Editing a nanobody against a UTRA domain-containing protein

The target was a UTRA domain-containing protein from Micrococcales.

Target sequence: MVRRENWYFADDEPMQQGVTYIPSEVAEGTPLADSADMGKGSLYARFADRGYVIASIREEVSARMPGPDEARRLHIPDGIPVLEVLHTGIDTAGRPFEVTRFVMRADYNAVQYTMPINEEGAK

Starting nanobody, numbered sequentially rather than by an antibody scheme: QVQLVESGGGLVQAGGSLRLSCAASGFLRDAFVSAWYRQAPGKEREWVAAIIGISGETKYADSVKGRFTISRDNAKNTVYLQMNSLKPEDTAVYYCYVIGRGEYWGQGTQVTVSA

Modelled complex:
């Protein structure tokens, strides 16, 4: 398994951490240990070169209190929860092949989505 | 170190059913994806089914859709694969796979489907 950490800052204050987990079978024969990857778009192109073509992304959002290590590393004051996002890349065969866990300070972050609606799809 | 213990494999006639279990030592709530893979003699290991995240959304390979059901019991730290309408082509070693704080494989359980 390849494990990659990413940190996101605003004005030198940490706001969130992302950890990407890539199965060994998916990562094999790629430069995924190279920190020079150009972000998710470049990462998905490398997966596609190996036959793992992204078809959809699944995100699961939950709230919880941070653990002590998370509170220290993200500078989270007492009483402030985190948003946790489990991001899963799904290939054209329906196989999950990439997982990213984001941990976000809830006082600095929001999760936003826009869902287009038409008359027949309205709920 | 986390261990995955598989059970429920065996010999079954075509059209029969088996239920595989994968018991994990104390960490399935931290698992992001739990899955089943299989490997037939002379073939590459192939993905069969997965259960994802807290919601437990399930995904299946086309070859098993409608016949196999993946599920989990978080209280027992166990993942299941219910296999119905088994075919000789389902003969393989079935592996439990979990990815979360680490990547873990079971040692496999043999499933043999006779004509």

Every structure and binding outcome here was predicted by a model, and none was measured in an experiment.

1. The first edit was Y97A, at the base of the binder's CDR3, where Tyr97 only grazed the target's Pro23. The variant's predicted interaction lost strength against the starting sequence, which remained the working design. The model could not place the variant with confidence. So light a contact hardly explained the loss, but removing a large ring may have left the CDR3 loop less well supported.

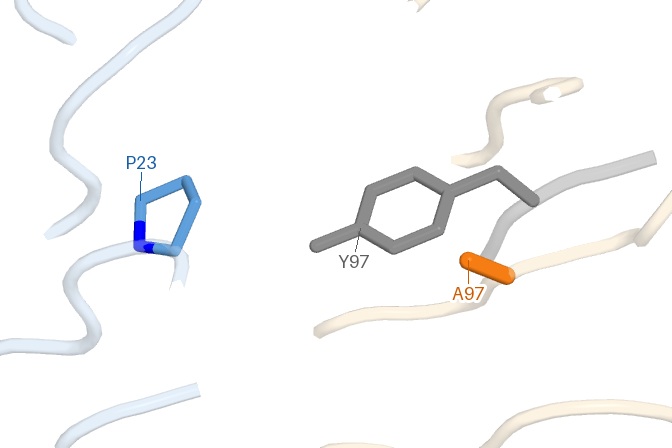
Y97A beside the target's Pro23, with the old side chain gray, the new one orange and target residues blue. These views use one predicted model apiece and draw its polar contacts as dashes; the discussion ignores those that don't recur across predictions.

2. This step combined F32K, V33F and G100R. In the binder's CDR1, Phe32 lay against the target's Tyr21, Leu86, Val99 and Arg101, and Val33 rested on its Pro96. In CDR3, Gly100 brushed the target's Tyr21. The predicted verdict was strongly destabilizing for binding, and the set was dropped. No reliable pose emerged. Lysine would have brought a positive charge to a largely nonpolar patch beside an arginine, while the other edits added bulk, but their effects could not be separated.

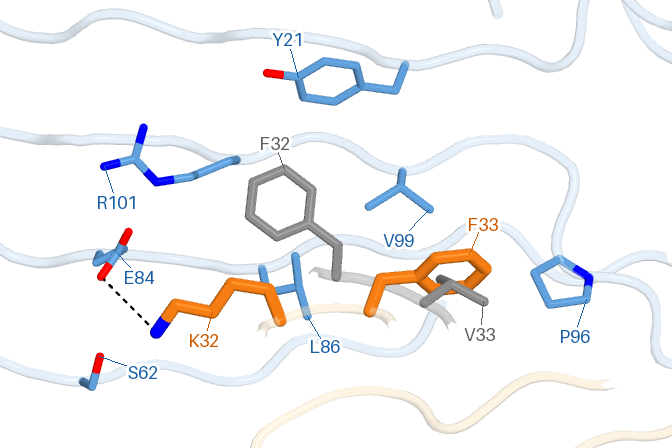
F32K and V33F, with target residues including Tyr21, Leu86, Pro96, Val99 and Arg101.

3. Y97F removed only the hydroxyl from the binder's Tyr97, the residue at the edge of the target's Pro23. The model suggested that this hindered recognition of the target, so tyrosine stayed. The variant's placement was uncertain. Evidently an aromatic ring alone was not enough, and the hydroxyl may have had a role that the target contacts did not reveal.

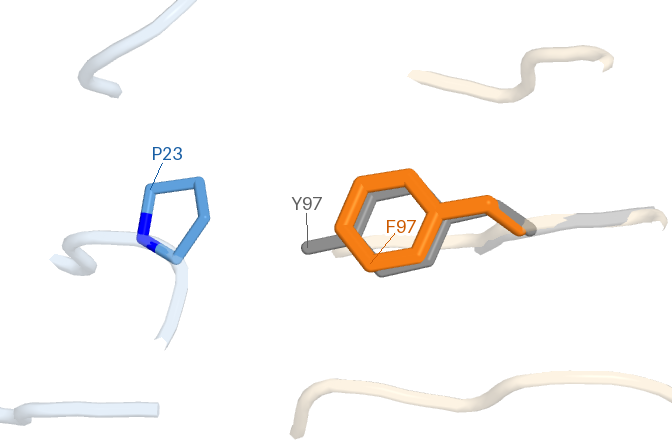
Y97F next to the target's Pro23.

4. I52Q, G53E and I54H changed consecutive residues in the binder's CDR2. Ile52 packed against the target's Arg58, Thr88 and Pro96 and made a backbone hydrogen bond to Arg58. Gly53 skimmed the target's Arg58, Glu60 and Leu86, while Ile54 leaned on Glu60 and hydrogen-bonded to it through the backbone. According to the prediction, these edits made the binder worse at holding the target, and they were discarded. There was no dependable pose to inspect. Lost nonpolar packing at 52 or a new acid near the target's Glu60 could have contributed, though neither was tested alone.

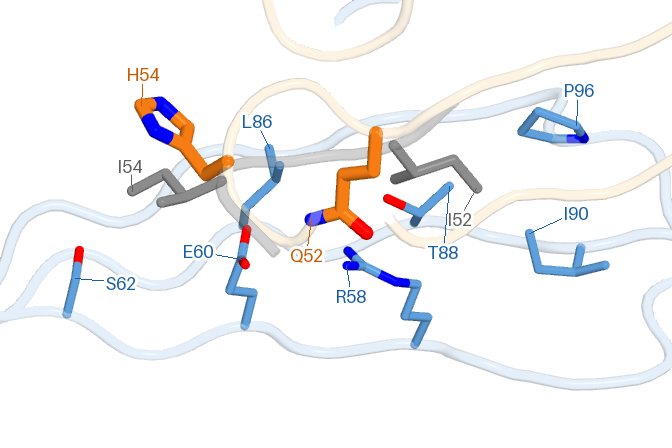
I52Q and I54H laid onto the earlier design's pose, with target residues including Arg58, Glu60, Thr88 and Pro96.

5. Next came I52L, I54N and E103V. The binder's Ile52 sat against the target's Arg58, Thr88 and Pro96, and Ile54 against its Glu60. In CDR3, Glu103 packed on the target's Met1 and Pro23 and hydrogen-bonded to the backbone of Met1 and Ser24, as well as to the Ser24 side chain. The modelled interaction lost strength, leaving the working design unchanged. The variant had no convincing placement. Valine could not have replaced the glutamate's side-chain hydrogen bonds, but the CDR2 edits may also have mattered.

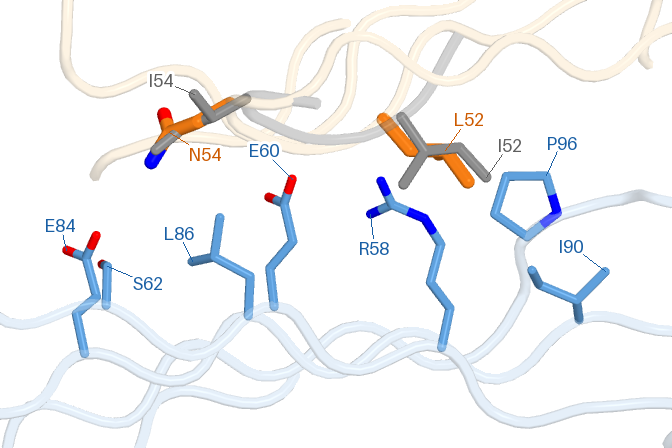
I52L and I54N, with target residues including Arg58, Glu60, Leu86 and Pro96.

6. I54P put proline in place of the binder's Ile54, which touched the target's Glu60 and made a backbone hydrogen bond to it. The computed verdict was roughly neutral for binding, and the edit was not carried forward. Pro54 still packed on Glu60, but the hydrogen bond disappeared, as expected for a residue with no backbone NH. That bond was apparently dispensable, or proline's rigidity made up for it.

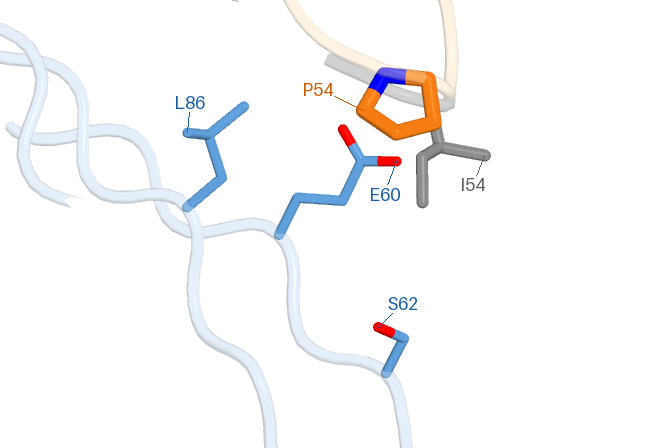
I54P near the target's Glu60, Ser62 and Leu86.

7. S55H changed the binder's Ser55, a CDR2 residue that hydrogen-bonded to the target's Arg58 and Glu60 and also held Glu60 through its backbone. The model suggested little effect on recognition, and serine was retained. His55 kept both kinds of bond to Glu60 but lost the one to Arg58. Elsewhere, the binder's Phe32 lost its packing on the target's Leu86, Val99 and Arg101, while the binder's own Arg101 came to rest against the target's Arg101. The interface seemed able to absorb this rearrangement at little net cost.

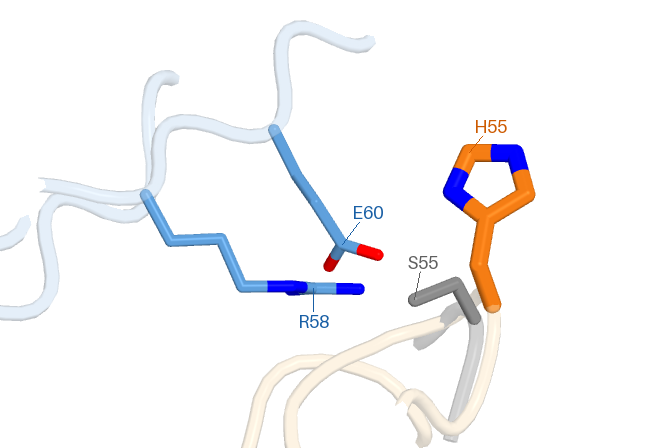
S55H with the target's Arg58 and Glu60.

8. V33I added one carbon to the binder's Val33, which rested on Pro96 in a target loop. By the prediction, this made the binder better at holding the target, and the variant became the working design. Ile33 kept the Pro96 contact and also reached Val99 on a target strand. The longer side chain probably filled a little more of this nonpolar surface while preserving valine's branching near the backbone.

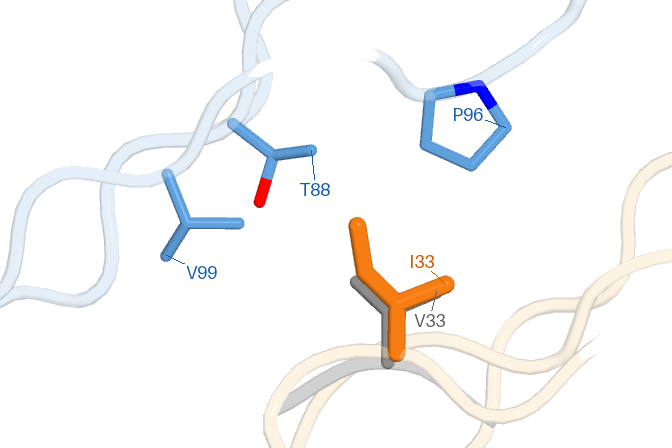
V33I with the target's Thr88, Pro96 and Val99.

9. G53N gave a side chain to the binder's Gly53, which lay just within reach of the target's Arg58, Glu60 and Leu86. The predicted interaction lost a great deal of strength against the working design, so glycine stayed. The model found no trustworthy pose. There may have been no room for a side chain against these target strands, or CDR2 may have needed a backbone conformation that glycine adopts most easily.

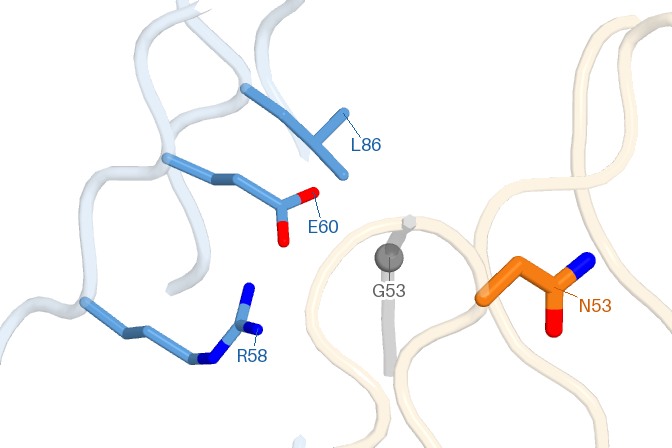
G53N laid onto the earlier design's pose, near the target's Arg58, Glu60 and Leu86.

10. E57Q swapped acid for amide at Glu57 in the binder's CDR2, which lay along the target's Arg58 and formed a salt bridge with it. The predicted verdict was strongly destabilizing for binding, and the edit was rejected. The variant could not be positioned reliably. Because glutamine is nearly the same size as glutamate and can still hydrogen-bond, the missing negative charge was the likeliest cause.

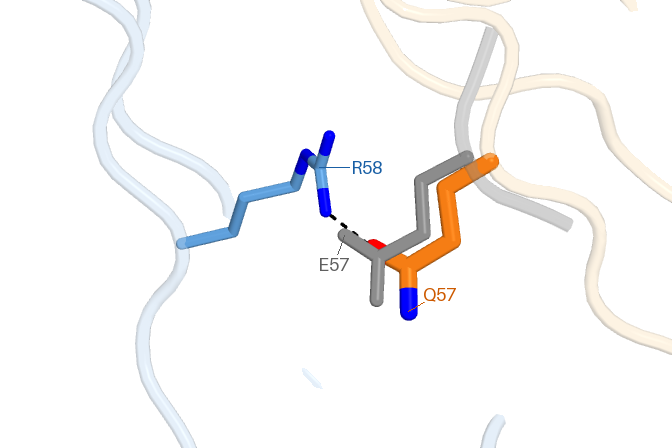
E57Q beside the target's Arg58.

11. Y97M put a flexible, nonpolar side chain in place of the binder's Tyr97, which made only glancing contact with the target's Pro23. The model suggested that this hindered recognition, and it was not kept. Met97 made no consistent target contact. Nearby, the binder's Ile99 lost its packing on the target's Met1, and Glu103 lost its packing on Pro23, although the binder's Ile52 picked up the target's Ile90. Those losses fitted the idea that tyrosine helped position the rest of CDR3.

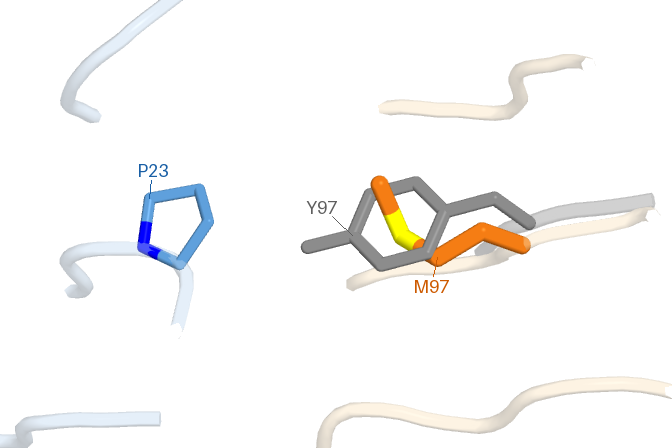
Y97M near the target's Pro23.

12. I99L moved the side-chain branch of Ile99 in the binder's CDR3, which packed against the target's Met1 and Pro23. According to the prediction, the binder became better at holding the target, so Leu99 joined Ile33 in the working design. Leucine touched the same target residues, and the binder's Glu103 gained packing against the target's Ser24. The contacts explained little, though leucine's shape may have let the loop settle more comfortably.

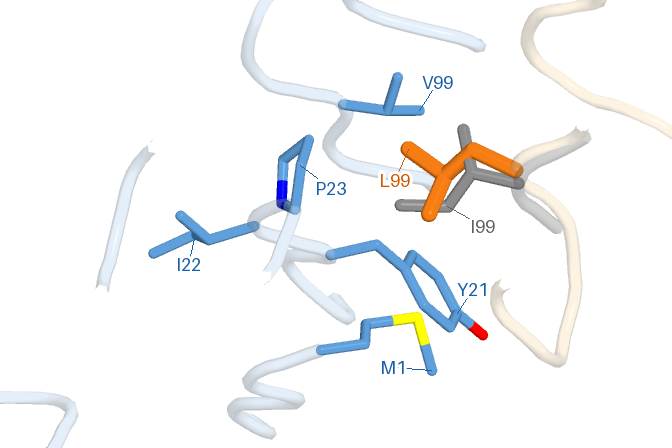
I99L with target residues including Met1, Tyr21 and Pro23.

13. This step combined F32I, G53Y and L99I. The binder's Phe32 covered the target's Tyr21, Leu86, Val99 and Arg101, Gly53 grazed its Glu60 and Leu86, and Leu99 rested on its Met1 and Pro23. The computed interaction lost much of its strength, and none of the edits was kept. No credible pose remained. The set undid the previous step, removed an aromatic ring and put a large residue where asparagine had already fared badly, so any of these could have contributed.

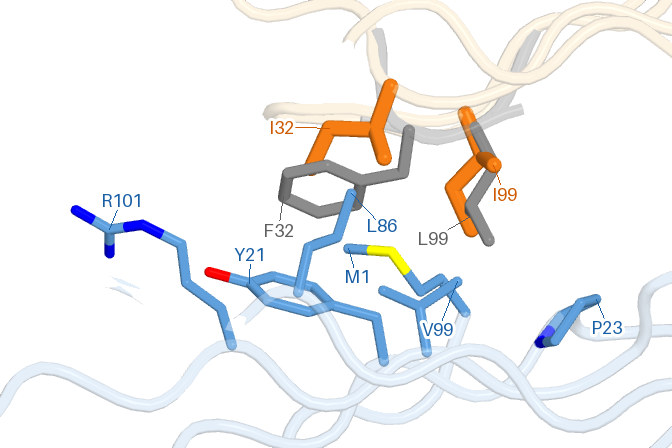
F32I and L99I laid onto the earlier design's pose, with target residues including Met1, Tyr21, Pro23 and Leu86.

14. F32L, I52W and G56H were tried together. The binder's Phe32 lay on the target's Tyr21, Leu86, Val99 and Arg101, and Ile52 on its Arg58, Thr88 and Pro96. Gly56, in CDR2, had no lasting contact with the target. The modelled verdict was strongly destabilizing for binding, so the working design stood. The pose was too uncertain to interpret. Tryptophan may have overfilled the space at 52, but losing the ring at 32 or the glycine at 56 was also a possible cause.

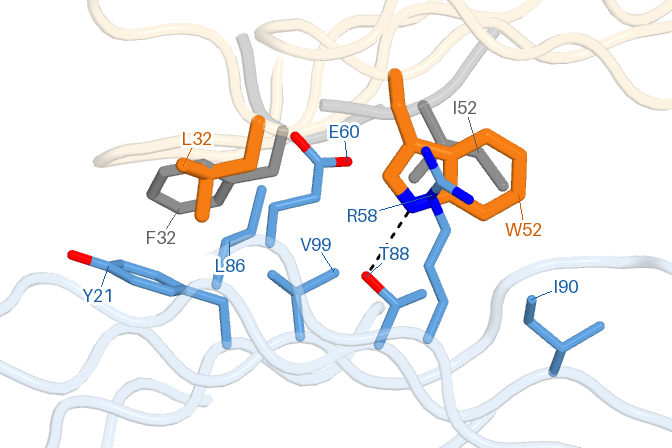
I52W and F32L, with target residues including Tyr21, Arg58, Leu86, Thr88 and Val99.

15. S55G removed the side chain of the binder's Ser55, which hydrogen-bonded to the target's Arg58 and Glu60. The model suggested that recognition was essentially unaffected, and the edit was not adopted. Gly55 kept only the backbone hydrogen bond to Glu60, and the binder's Glu103 lost its packing on the target's Ser24. Since histidine had also been tolerated, the serine hydroxyl seemed to add little. The backbone bond was the feature all these residues shared.

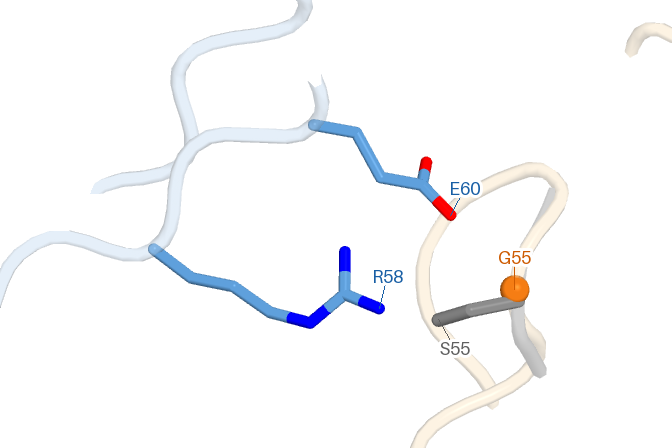
S55G with the target's Arg58 and Glu60.

16. I33T placed a smaller, polar residue at the binder's Ile33, which spanned the target's Pro96 and Val99. According to the prediction, this made the binder much worse at holding the target, and isoleucine stayed. Thr33 still touched Pro96 but no longer reached Val99. Valine had also lacked that contact, so the size of the loss suggested an additional cost from putting a hydroxyl into a nonpolar spot.

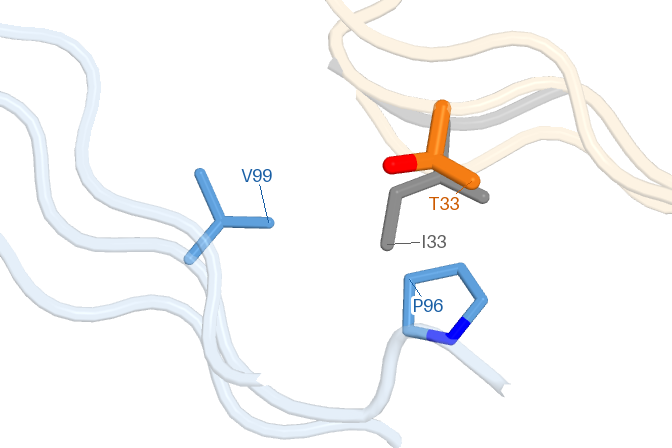
I33T with the target's Pro96 and Val99.

17. This step combined I52V, I54Y and R101E. The binder's Ile52 packed on the target's Arg58, Thr88 and Pro96, and Ile54 made a backbone hydrogen bond to its Glu60. The binder's Arg101, in CDR3, only brushed the target's Met1 and Tyr21. The predicted interaction gained strength, and all three edits entered the working design. Val52 kept the packing and showed the backbone hydrogen bond to Arg58 seen at the start. Tyr54 kept its backbone bond, lay across the target's Glu60, Glu84 and Leu86, and hydrogen-bonded to Glu84. The binder's new Glu101 formed salt bridges with the target's Arg3 and Arg101, and both packed against and hydrogen-bonded to its Tyr21. The binder's Glu103 lost its packing on the target's Ser24. The tyrosine's greater reach and the better charge match at 101 were both plausible contributors, but no edit was isolated.

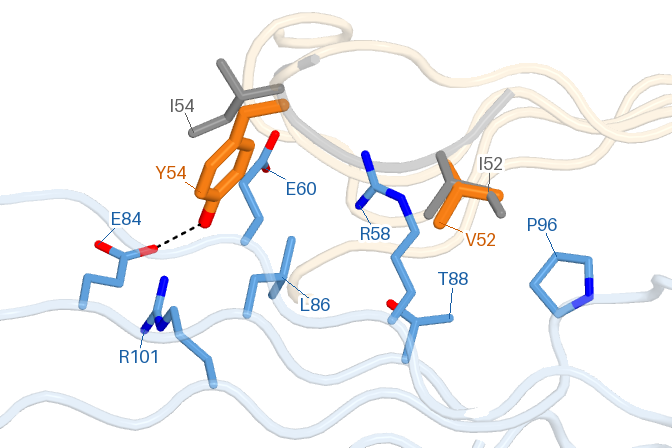
I52V and I54Y, with target residues including Arg58, Glu60, Glu84, Leu86, Thr88 and Pro96.

18. Y97R introduced a positive charge at the binder's Tyr97, still only in light contact with the target's Pro23. The computed verdict was destabilizing for binding, and tyrosine was retained. Arg97 formed a salt bridge with Glu25 on a target helix, but the binder's Glu103 also ended up near that acid. In CDR2, Tyr54 lost its packing on the target's Leu86, Ser55 lost its side-chain bond to Glu60, and Glu57 lost its packing on Arg58. Repulsion and a shifted fit may have outweighed the new salt bridge, consistent with tyrosine having a supporting role that none of its replacements filled.

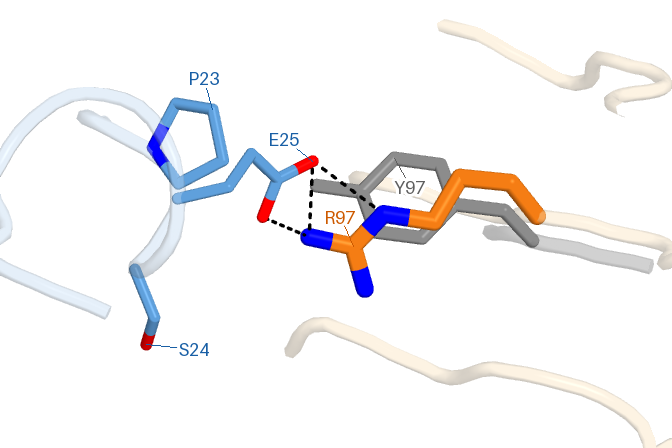
Y97R with the target's Pro23, Ser24 and Glu25.

19. E103P changed the binder's Glu103, which packed on the target's Met1 and Pro23 and hydrogen-bonded to Met1 and Ser24. The model suggested that this severely hindered recognition, and the edit was dropped. No reliable placement was found. Proline could not supply the carboxylate's hydrogen bonds and may also have distorted the end of CDR3.

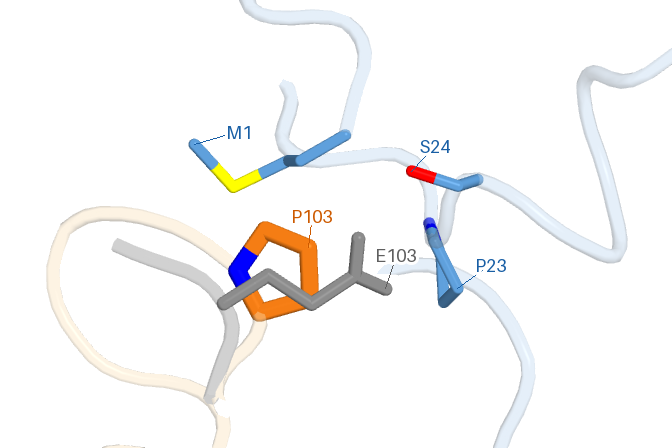
E103P laid onto the earlier design's pose, with the target's Met1, Pro23 and Ser24.

The best design overall came from step 17 and carried V33I, I52V, I54Y, I99L and R101E. It was predicted to bind far better than the starting nanobody, with moderate confidence in the modelled interface.

Final sequence: QVQLVESGGGLVQAGGSLRLSCAASGFLRDAFISAWYRQAPGKEREWVAAIVGYSGETKYADSVKGRFTISRDNAKNTVYLQMNSLKPEDTAVYYCYVLGEGEYWGQGTQVTVSA

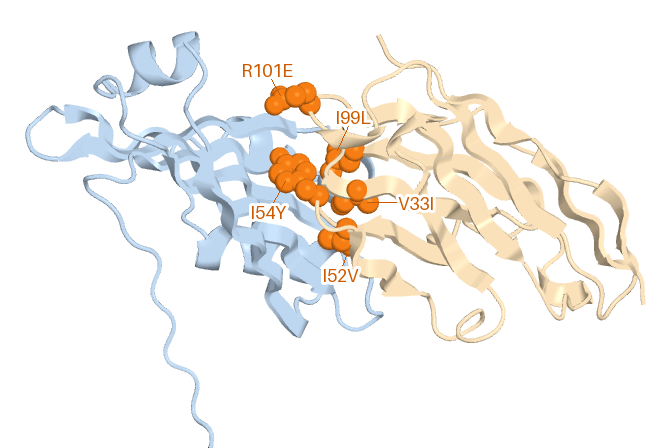
The whole final complex, with the target pale blue, the binder pale orange and side chains that differ from the start as orange spheres.

For this target, the predictions favored closely fitted nonpolar side chains around Pro96, Val99 and Leu86. On the binder, that meant isoleucine at 33, a compact branched residue at 52 and Phe32, although 32 and 52 were only changed in combinations. Leucine was preferred to isoleucine at binder position 99, against the target's Met1 and Pro23. The unedited binder framework also took part, with Trp47 on the target's Gly94, Arg95 and Pro96, Ala50 on Pro96, and Arg45 paired with Glu25.

The predictions also favored acidic binder residues facing the target's arginines and exposed backbone. The clearest case was Glu57 against the target's Arg58, along with Glu103 at its Met1 and Ser24. The binder's Glu101, opposite the target's Arg3 and Arg101, and its Tyr54, reaching the target's Glu84, were supported as part of a combined change. Binder position 55 was permissive, with each residue tried keeping a backbone bond to the target's Glu60.

The model disfavored polar threonine at binder position 33, loss of the charge at 57, proline at 103, and every replacement tried for Gly53 or Tyr97. Those last two residues hardly touched the target, yet the predictions favored leaving both alone.